The target was the IDEAL domain-containing protein from Sporosarcina.

Target sequence: MEEEVNLNLGWLSGEKVEVHELIMSTEGPVMVIIIHDISPVANLHVVRLFTLMGEEENNEYFIDMEVDSFSFTNEDTAVEFADRLLTMSALEMLNMMALNKKKHEVGLLH

Starting nanobody, numbered sequentially along its chain: QVQLVESGGGLVQPGGSLRLSCAASGFTSPLKTLAWFRQAPGKEREGVSWLRIRTGTTTYVDSVKDRFTISRHNANNTVYLQMNMLKPEDTAIYYCAAREFIYSEGTVKIILYWGQGTQVTVSS

In silico complex, binder last:
Amino acid sequence: MEEEVNLNLGWLSGEKVEVHELIMSTEGPVMVIIIHDISPVANLHVVRLFTLMGEEENNEYFIDMEVDSFSFTNEDTAVEFADRLLTMSALEMLNMMALNKKKHEVGLLH
Amino acid sequence: QVQLVESGGGLVQPGGSLRLSCAASGFTSPLKTLAWFRQAPGKEREGVSWLRIRTGTTTYVDSVKDRFTISRHNANNTVYLQMNMLKPEDTAIYYCAAREFIYSEGTVKIILYWGQGTQVTVSS
Repeated sequence: MEEEVNLNLGWLSGEKVEVHELIMSTEGPVMVIIIHDISPVANLHVVRLFTLMGEEENNEYFIDMEVDSFSFTNEDTAVEFADRLLTMSALEMLNMMALNKKKHEVGLLH
Repeated sequence: QVQLVESGGGLVQPGGSLRLSCAASGFTSPLKTLAWFRQAPGKEREGVSWLRIRTGTTTYVDSVKDRFTISRHNANNTVYLQMNMLKPEDTAIYYCAAREFIYSEGTVKIILYWGQGTQVTVSS
């Protein structure tokens, strides 16, 4: 048995990206987690969280809005963080986003 | 052809154990996650456990945590679900699942594959 979703990457299609996971509601995919390698020289891996817009008739979805992003210098750490996003409660997510805002303000990486 | 073949289901008394197996083959890209889902009569399919192949990280829903263990044989794409301390509410069809990501010209096709399932019945 199989189920299929088609995701148009939009502007990300020219970037070095890997789709990590879809976040599903009971009515279909609502968000996507992407790992974006934005600098091969700096070994910088960015976990990006986007909302999706979709046409359920065709199972066709498009990148909508970036909710947040998290930068890592280690690929395995980025992957582990992306997996944790899938299991977080709303409160855990809000706390992490607040901490992430502080790190961006002082230039810290995760 | 992509194939997921579950085995190891059966009838067991409450408090008993079963070990499910899933053999995965025919994928054109490296697998990232292998998972177990279940569907009880009259309910929606729900996730049970996930294994991230790259890191070996395992995840479980709360209702099975500390009772079920997902594991993988490193030499092939065989995943196991060891189920201990089984309860009547664990009665369901258990499905092995995997995702494949196929990139093409600005799009990615995300395919979720499911096996045929194996019945687990917990009853006195």

All structures and binding effects here were computed, and experiments would be needed to confirm them.

The first round made the mutation V108R in the binder's CDR3, and predicted affinity was essentially unchanged. Arginine kept valine's backbone hydrogen bond to target Leu7, gave up side-chain packing there, and reached Leu9, Val19 and the backbone of Val17. Meanwhile, binder Tyr103 lost its hydrogen bond to the Val19 backbone. Gains and losses may have cancelled, and the starting design remained the incumbent.

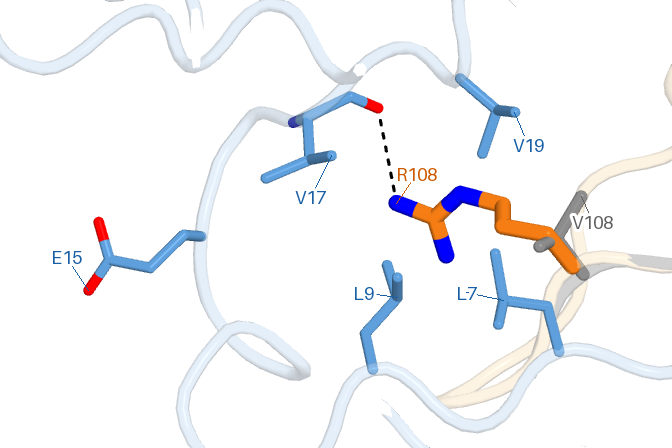
V108R near target Leu7, Leu9, Val17 and Val19, with the old side chain gray, the new one orange and target residues blue. These views use one predicted model apiece and draw its polar contacts as dashes; only those that persist from model to model count as bonds in the text.

Round 2 tried L112R, also in CDR3, and predicted affinity held steady. Both residues hydrogen-bonded to target Glu3 backbone to backbone, and arginine added a salt bridge with Glu21. An exposed charge pair often gains little over contact with water, which may explain the flat result. Leucine stayed.

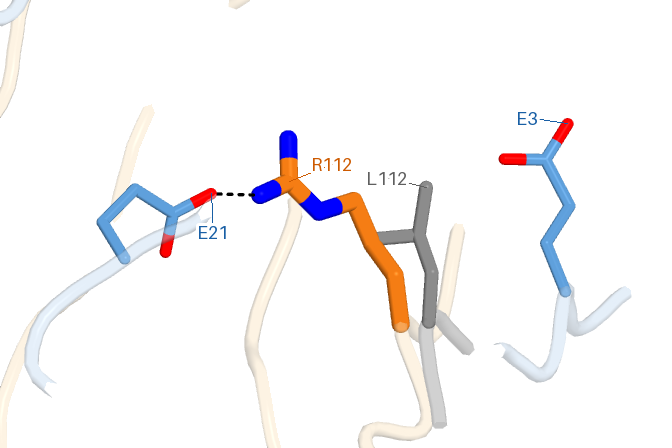
L112R beside target Glu3 and Glu21.

With I110E in round 3, predicted affinity fell. This CDR3 isoleucine had rested against target Leu7 and Leu22 while its backbone paired with Val5. Glutamate kept the pairing and the Leu22 contact, but both it and binder Val108 lost their packing with Leu7. A charge among these hydrophobic side chains was probably costly, and the mutation was dropped.

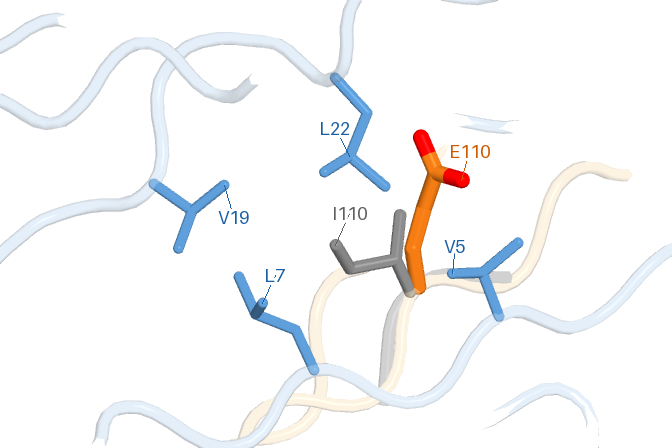
I110E among target Val5, Leu7, Val19 and Leu22.

Round 4 introduced K109T in CDR3, and predicted affinity rose sharply. Lysine had formed a salt bridge with target Glu4. Threonine gave that up, still touched Glu4, and hydrogen-bonded to Asn6, while binder Leu112 gained contact with target Met24. Threonine's branched side chain favors extended backbones, so it may have steadied this stretch of CDR3 alongside the target's N-terminal strand. The K109T design became the incumbent.

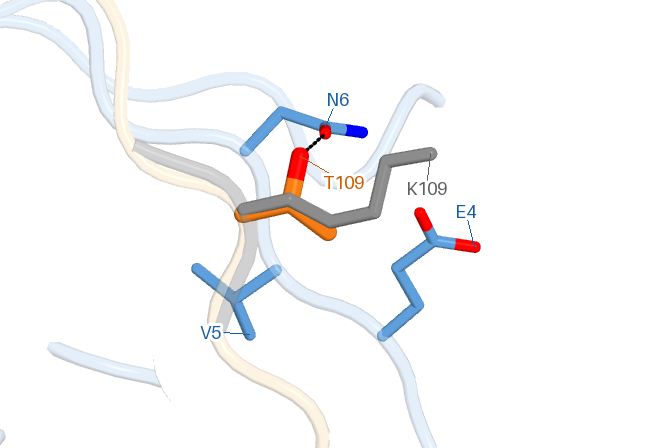
K109T opposite target Glu4, Val5 and Asn6.

Y113R, made on that incumbent in round 5, sent predicted affinity steeply down. The CDR3 tyrosine had lain against target Glu2, and arginine replaced that packing with a salt bridge. Farther away, binder Trp50 and Val61 lost their contacts with target Leu86 and Thr87. Complementary charge did not appear to make up for the ring.

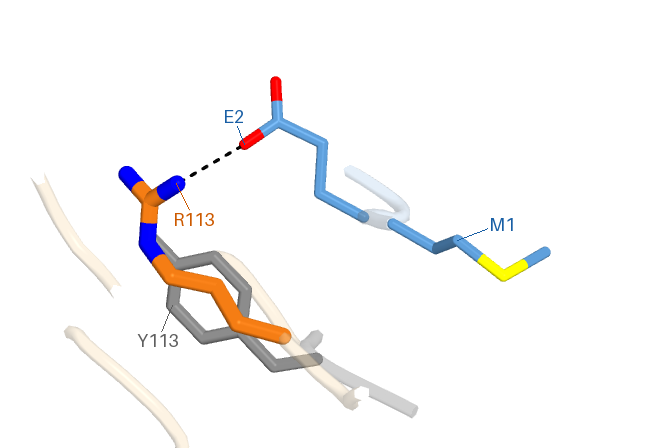
Y113R next to target Met1 and Glu2.

Round 6 tested Y113W, and predicted affinity again fell a long way. Tryptophan still touched target Glu2, and binder Arg45 gained a salt bridge with Glu3, but binder Trp50 parted from target Leu86. Aromatic character alone was apparently not enough.

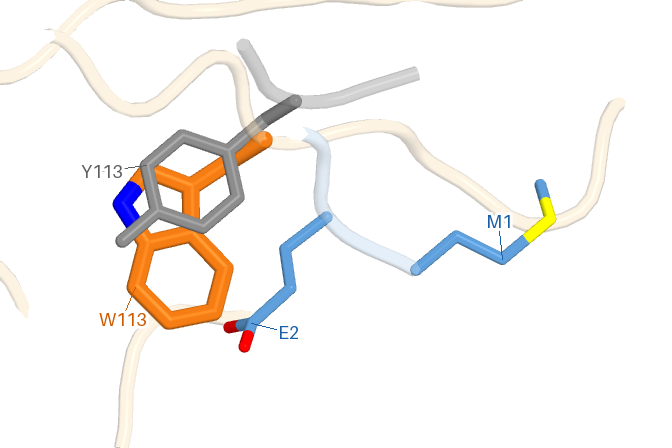
Y113W next to target Met1 and Glu2.

In round 7, Y113H brought a large fall in predicted affinity. Histidine kept the packing with target Glu2 and added a hydrogen bond to it, yet binder Leu112 lost its side-chain contacts with Glu3 and Met24. Every replacement for Tyr113 had also separated binder Trp50 from target Leu86, suggesting that tyrosine helped position the whole nanobody. It was retained.

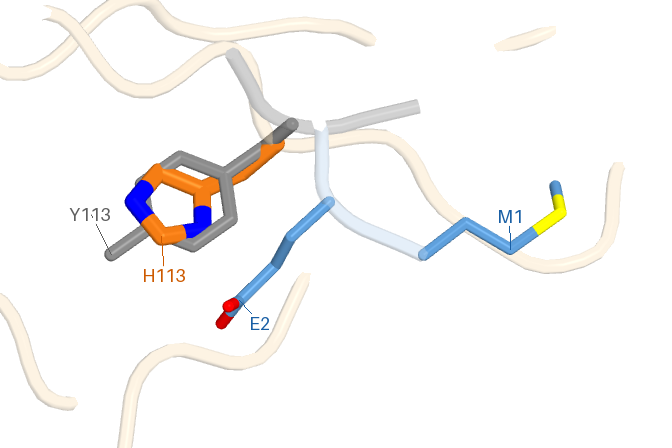
Y113H next to target Met1 and Glu2.

Round 8 moved to CDR2 with R52L, and predicted affinity dropped heavily. Arginine had hydrogen-bonded to His20 on a target strand while touching Val79 and forming a salt bridge with Asp83 on a helix. Leucine could supply neither polar interaction, but the mutant could not be placed reliably on the target, so its contacts remained uncertain.

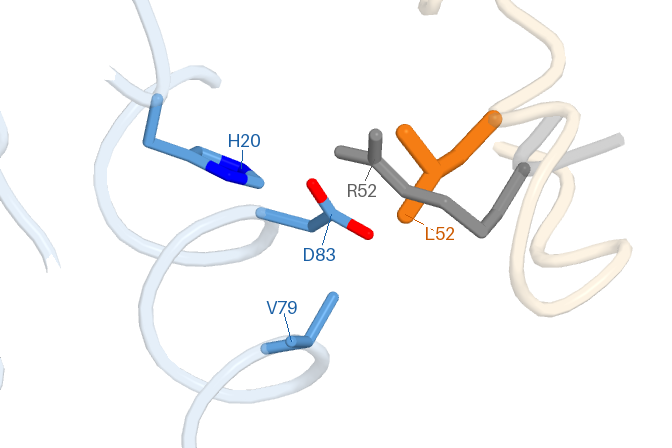
R52L with target His20, Val79 and Asp83.

R52Y followed in round 9, and predicted affinity fell far below the incumbent's. Tyrosine lay against target His20 and Val79 and hydrogen-bonded to Glu18, but lacked arginine's hydrogen bond to His20 and salt bridge with Asp83. Binder Arg54 also lost its salt bridge with target Asp76 and gained one with Glu18. Filling the space seemed a poor substitute for engaging the helix's acidic residues.

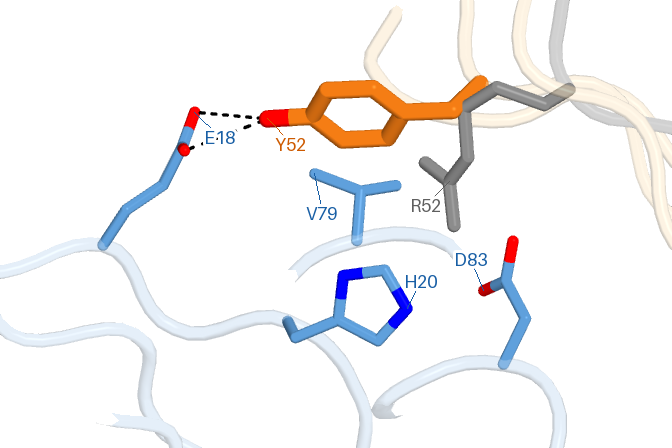
R52Y with target Glu18, His20, Val79 and Asp83.

Round 10 made F101T in CDR3, which lowered predicted affinity. Phenylalanine had covered target Val19, whereas the smaller threonine made no lasting contact. Binder Arg99 gained hydrogen bonds to the backbone of target Val19 and His20, but these apparently did not compensate for the missing hydrophobic ring.

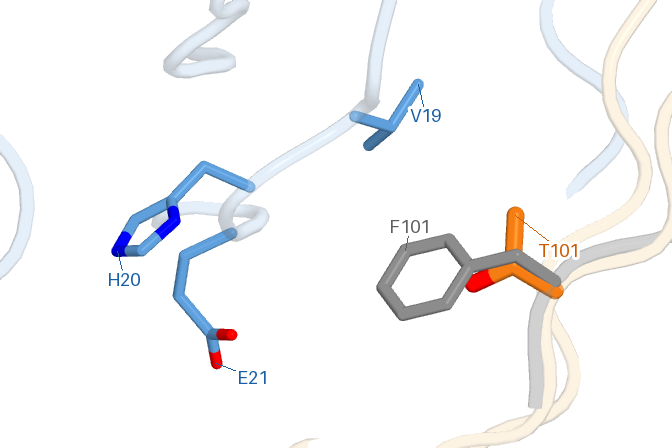
F101T near target Val19, His20 and Glu21.

For R52K in round 11, the fall in predicted affinity was large. Lysine preserved the salt bridge with target Asp83 and added one with Glu21, but lost His20 and Val79. Binder Trp50, Thr59 and Val61 also lost contacts along the target helix. Positive charge alone was therefore insufficient; arginine's reach and flat, hydrogen-bonding guanidinium group probably mattered too. Arg52 stayed.

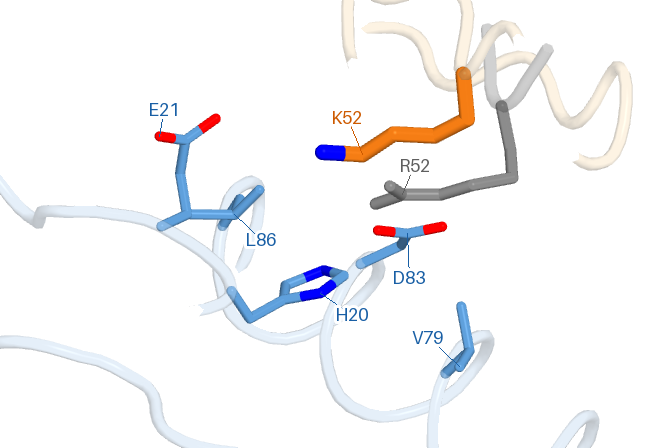
R52K with target His20, Glu21, Val79, Asp83 and Leu86.

Round 12 tried L112N, and predicted affinity fell markedly. In the incumbent, the leucine side chain nestled against target Glu3 and Met24. Asparagine kept only the backbone hydrogen bond to Glu3, and nearby binder Trp114 lost its packing with target Met1. A polar amide was probably ill suited to the nonpolar surface around Met24.

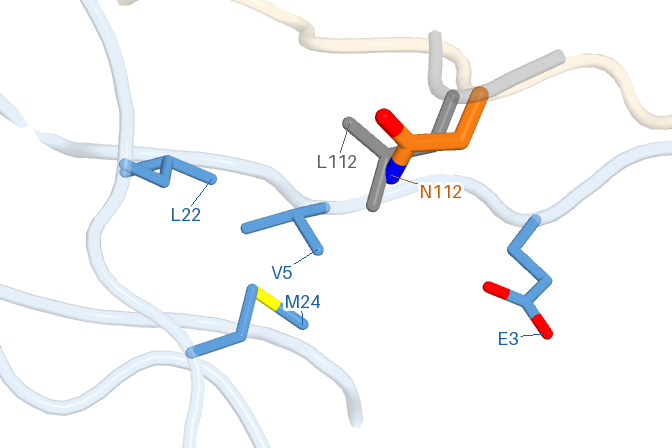
L112N near target Glu3, Val5, Leu22 and Met24.

F101H, in round 13, cut predicted affinity substantially. Histidine still touched target Val19, though binder Trp50, Arg54 and Val61 lost their contacts with target Leu86, Asp76 and Thr87, respectively. Both polar replacements suggested a preference for a hydrophobic ring, but the local contacts did not explain why histidine fared worse than threonine.

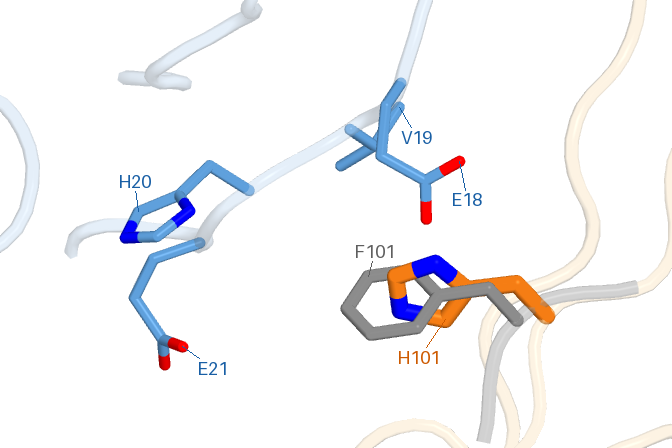
F101H near target Glu18, Val19, His20 and Glu21.

Round 14 repeated L112R, now with Thr109 present, and predicted affinity fell. Arginine kept the backbone bond to target Glu3, lost leucine's packing with Glu3 and Met24, and formed no salt bridge with Glu21. Leucine had lacked that packing when the same mutation proved neutral in round 2, so there was probably more to lose here.

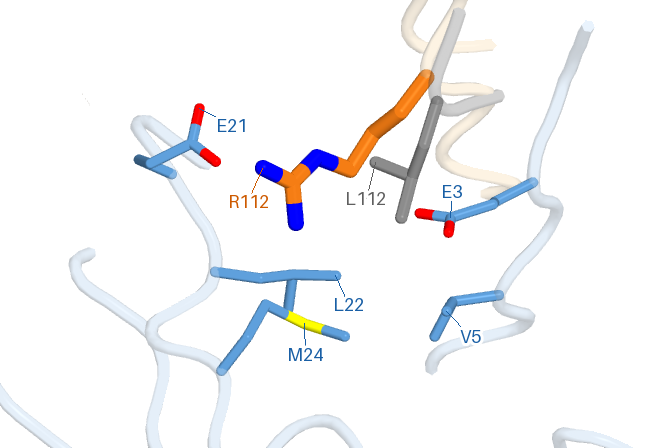
L112R near target Glu3, Val5, Glu21, Leu22 and Met24.

L31P, in CDR1, reduced predicted affinity in round 15. Neither residue made sustained contact with the target, but binder Arg54 lost target Asp76, and binder Leu112 lost its packing with Glu3 and Met24. Proline may have reshaped the loop and shifted the fit indirectly. The incumbent stood.

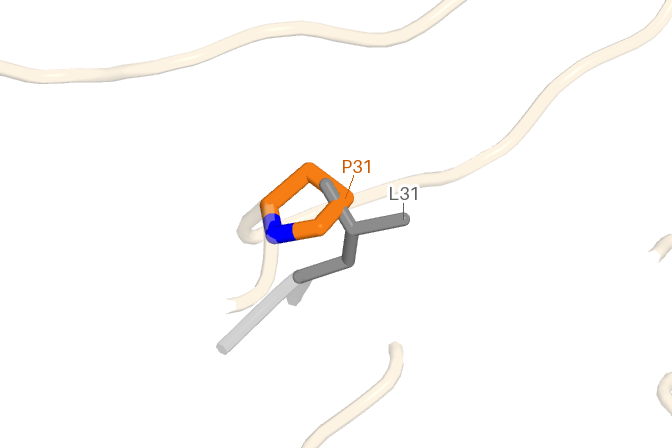
L31P, with no target residue close enough to be drawn.

Predicted affinity fell with L112G in round 16. The backbone bond to target Glu3 survived, but glycine had no side chain to lay against Glu3 or Met24. Every replacement tried on this incumbent had lost that packing, supporting its importance, although the contacts left unclear why asparagine cost the most.

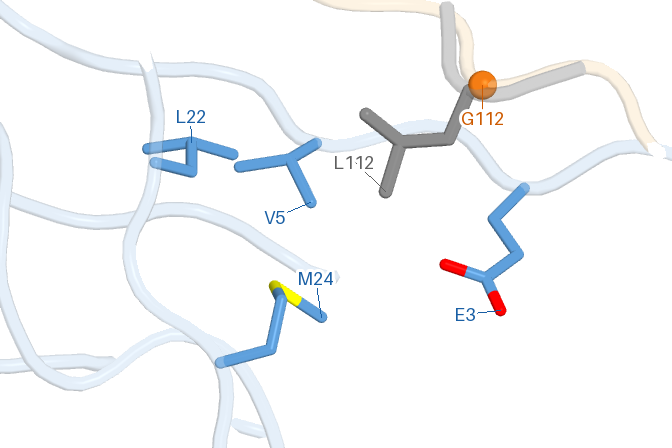
L112G near target Glu3, Val5, Leu22 and Met24.

Round 17 made I110L, and predicted affinity declined. Leucine kept isoleucine's backbone bond to target Val5 and its contact with Leu22, yet binder Leu112 and Trp50 lost their packing with the target. Since leucine is similarly hydrophobic, shape was the likelier cause: isoleucine branches closer to the backbone, which suits a strand. Ile110 was kept.

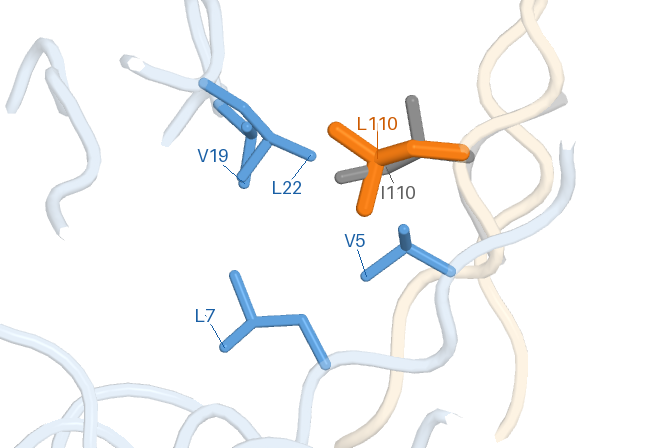
I110L among target Val5, Leu7, Val19 and Leu22.

With E105P in round 18, predicted affinity rose. Neither side chain at this CDR3 position held a steady target contact, but binder Ile111 gained contact with target Glu2, Leu112 with Leu22, and Trp114 a hydrogen bond to Glu3. Proline may have stiffened the loop just before its paired strand, and removing a negative charge may have helped against this acidic target. The mutation was kept.

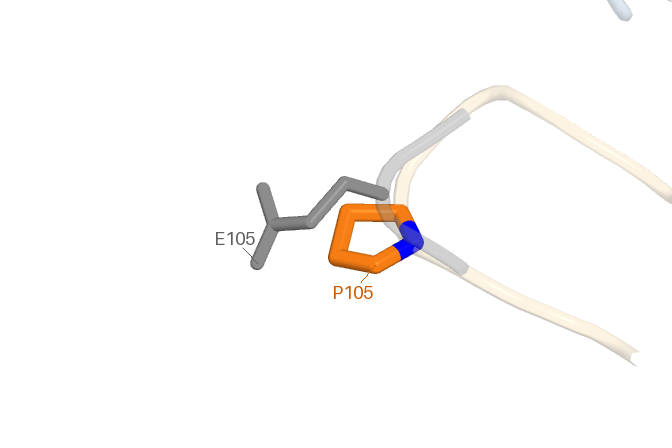
E105P, with no target residue close enough to be drawn.

The best design overall carried K109T and E105P. Its predicted affinity was far above the starting design's, and its interface was modelled with confidence.

Final nanobody sequence: QVQLVESGGGLVQPGGSLRLSCAASGFTSPLKTLAWFRQAPGKEREGVSWLRIRTGTTTYVDSVKDRFTISRHNANNTVYLQMNMLKPEDTAIYYCAAREFIYSPGTVTIILYWGQGTQVTVSS

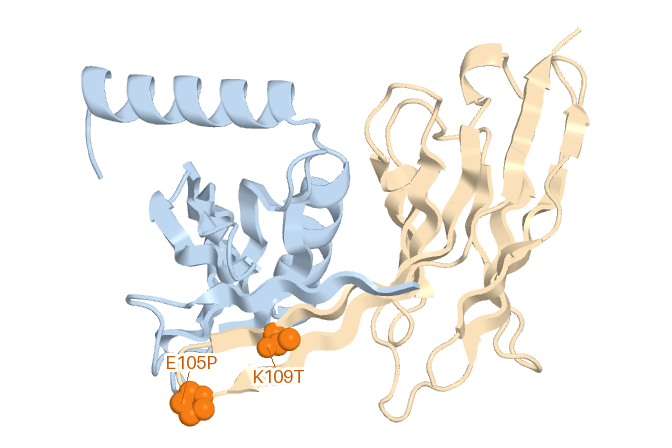
The final complex, with the target pale blue, the binder pale orange and the side chains that differ from the start as orange spheres.

The predictions favored a binder that ran a strand along the target's N-terminus, with Gly106, Val108, Ile110, Leu112 and Trp114 bonding through their backbones to target Leu9, Leu7, Val5, Glu3 and Met1. On the binder, this called for branched, hydrophobic Ile110 and Leu112 against the target's Leu7, Leu22 and Met24 patch, small polar Thr109 facing Glu4 and Asn6, and Tyr113 beside Glu2. Proline suited position 105, just before this strand, while 108 tolerated arginine.

Beyond the strand, the predictions favored the binder's hydrophobic Phe101 over target Val19 and its Arg52 linking target His20 with Val79 and Asp83. Binder Trp50 and Val61 against target Leu86 and Thr87 accompanied the best design, though neither was mutated. The changes to avoid were polar or charged side chains at 101, 110 and 112, glycine at 112, leucine at 110, proline at 31, and the tested replacements for Arg52 and Tyr113. Acidic as the target was, a new salt bridge was no guarantee of higher predicted affinity.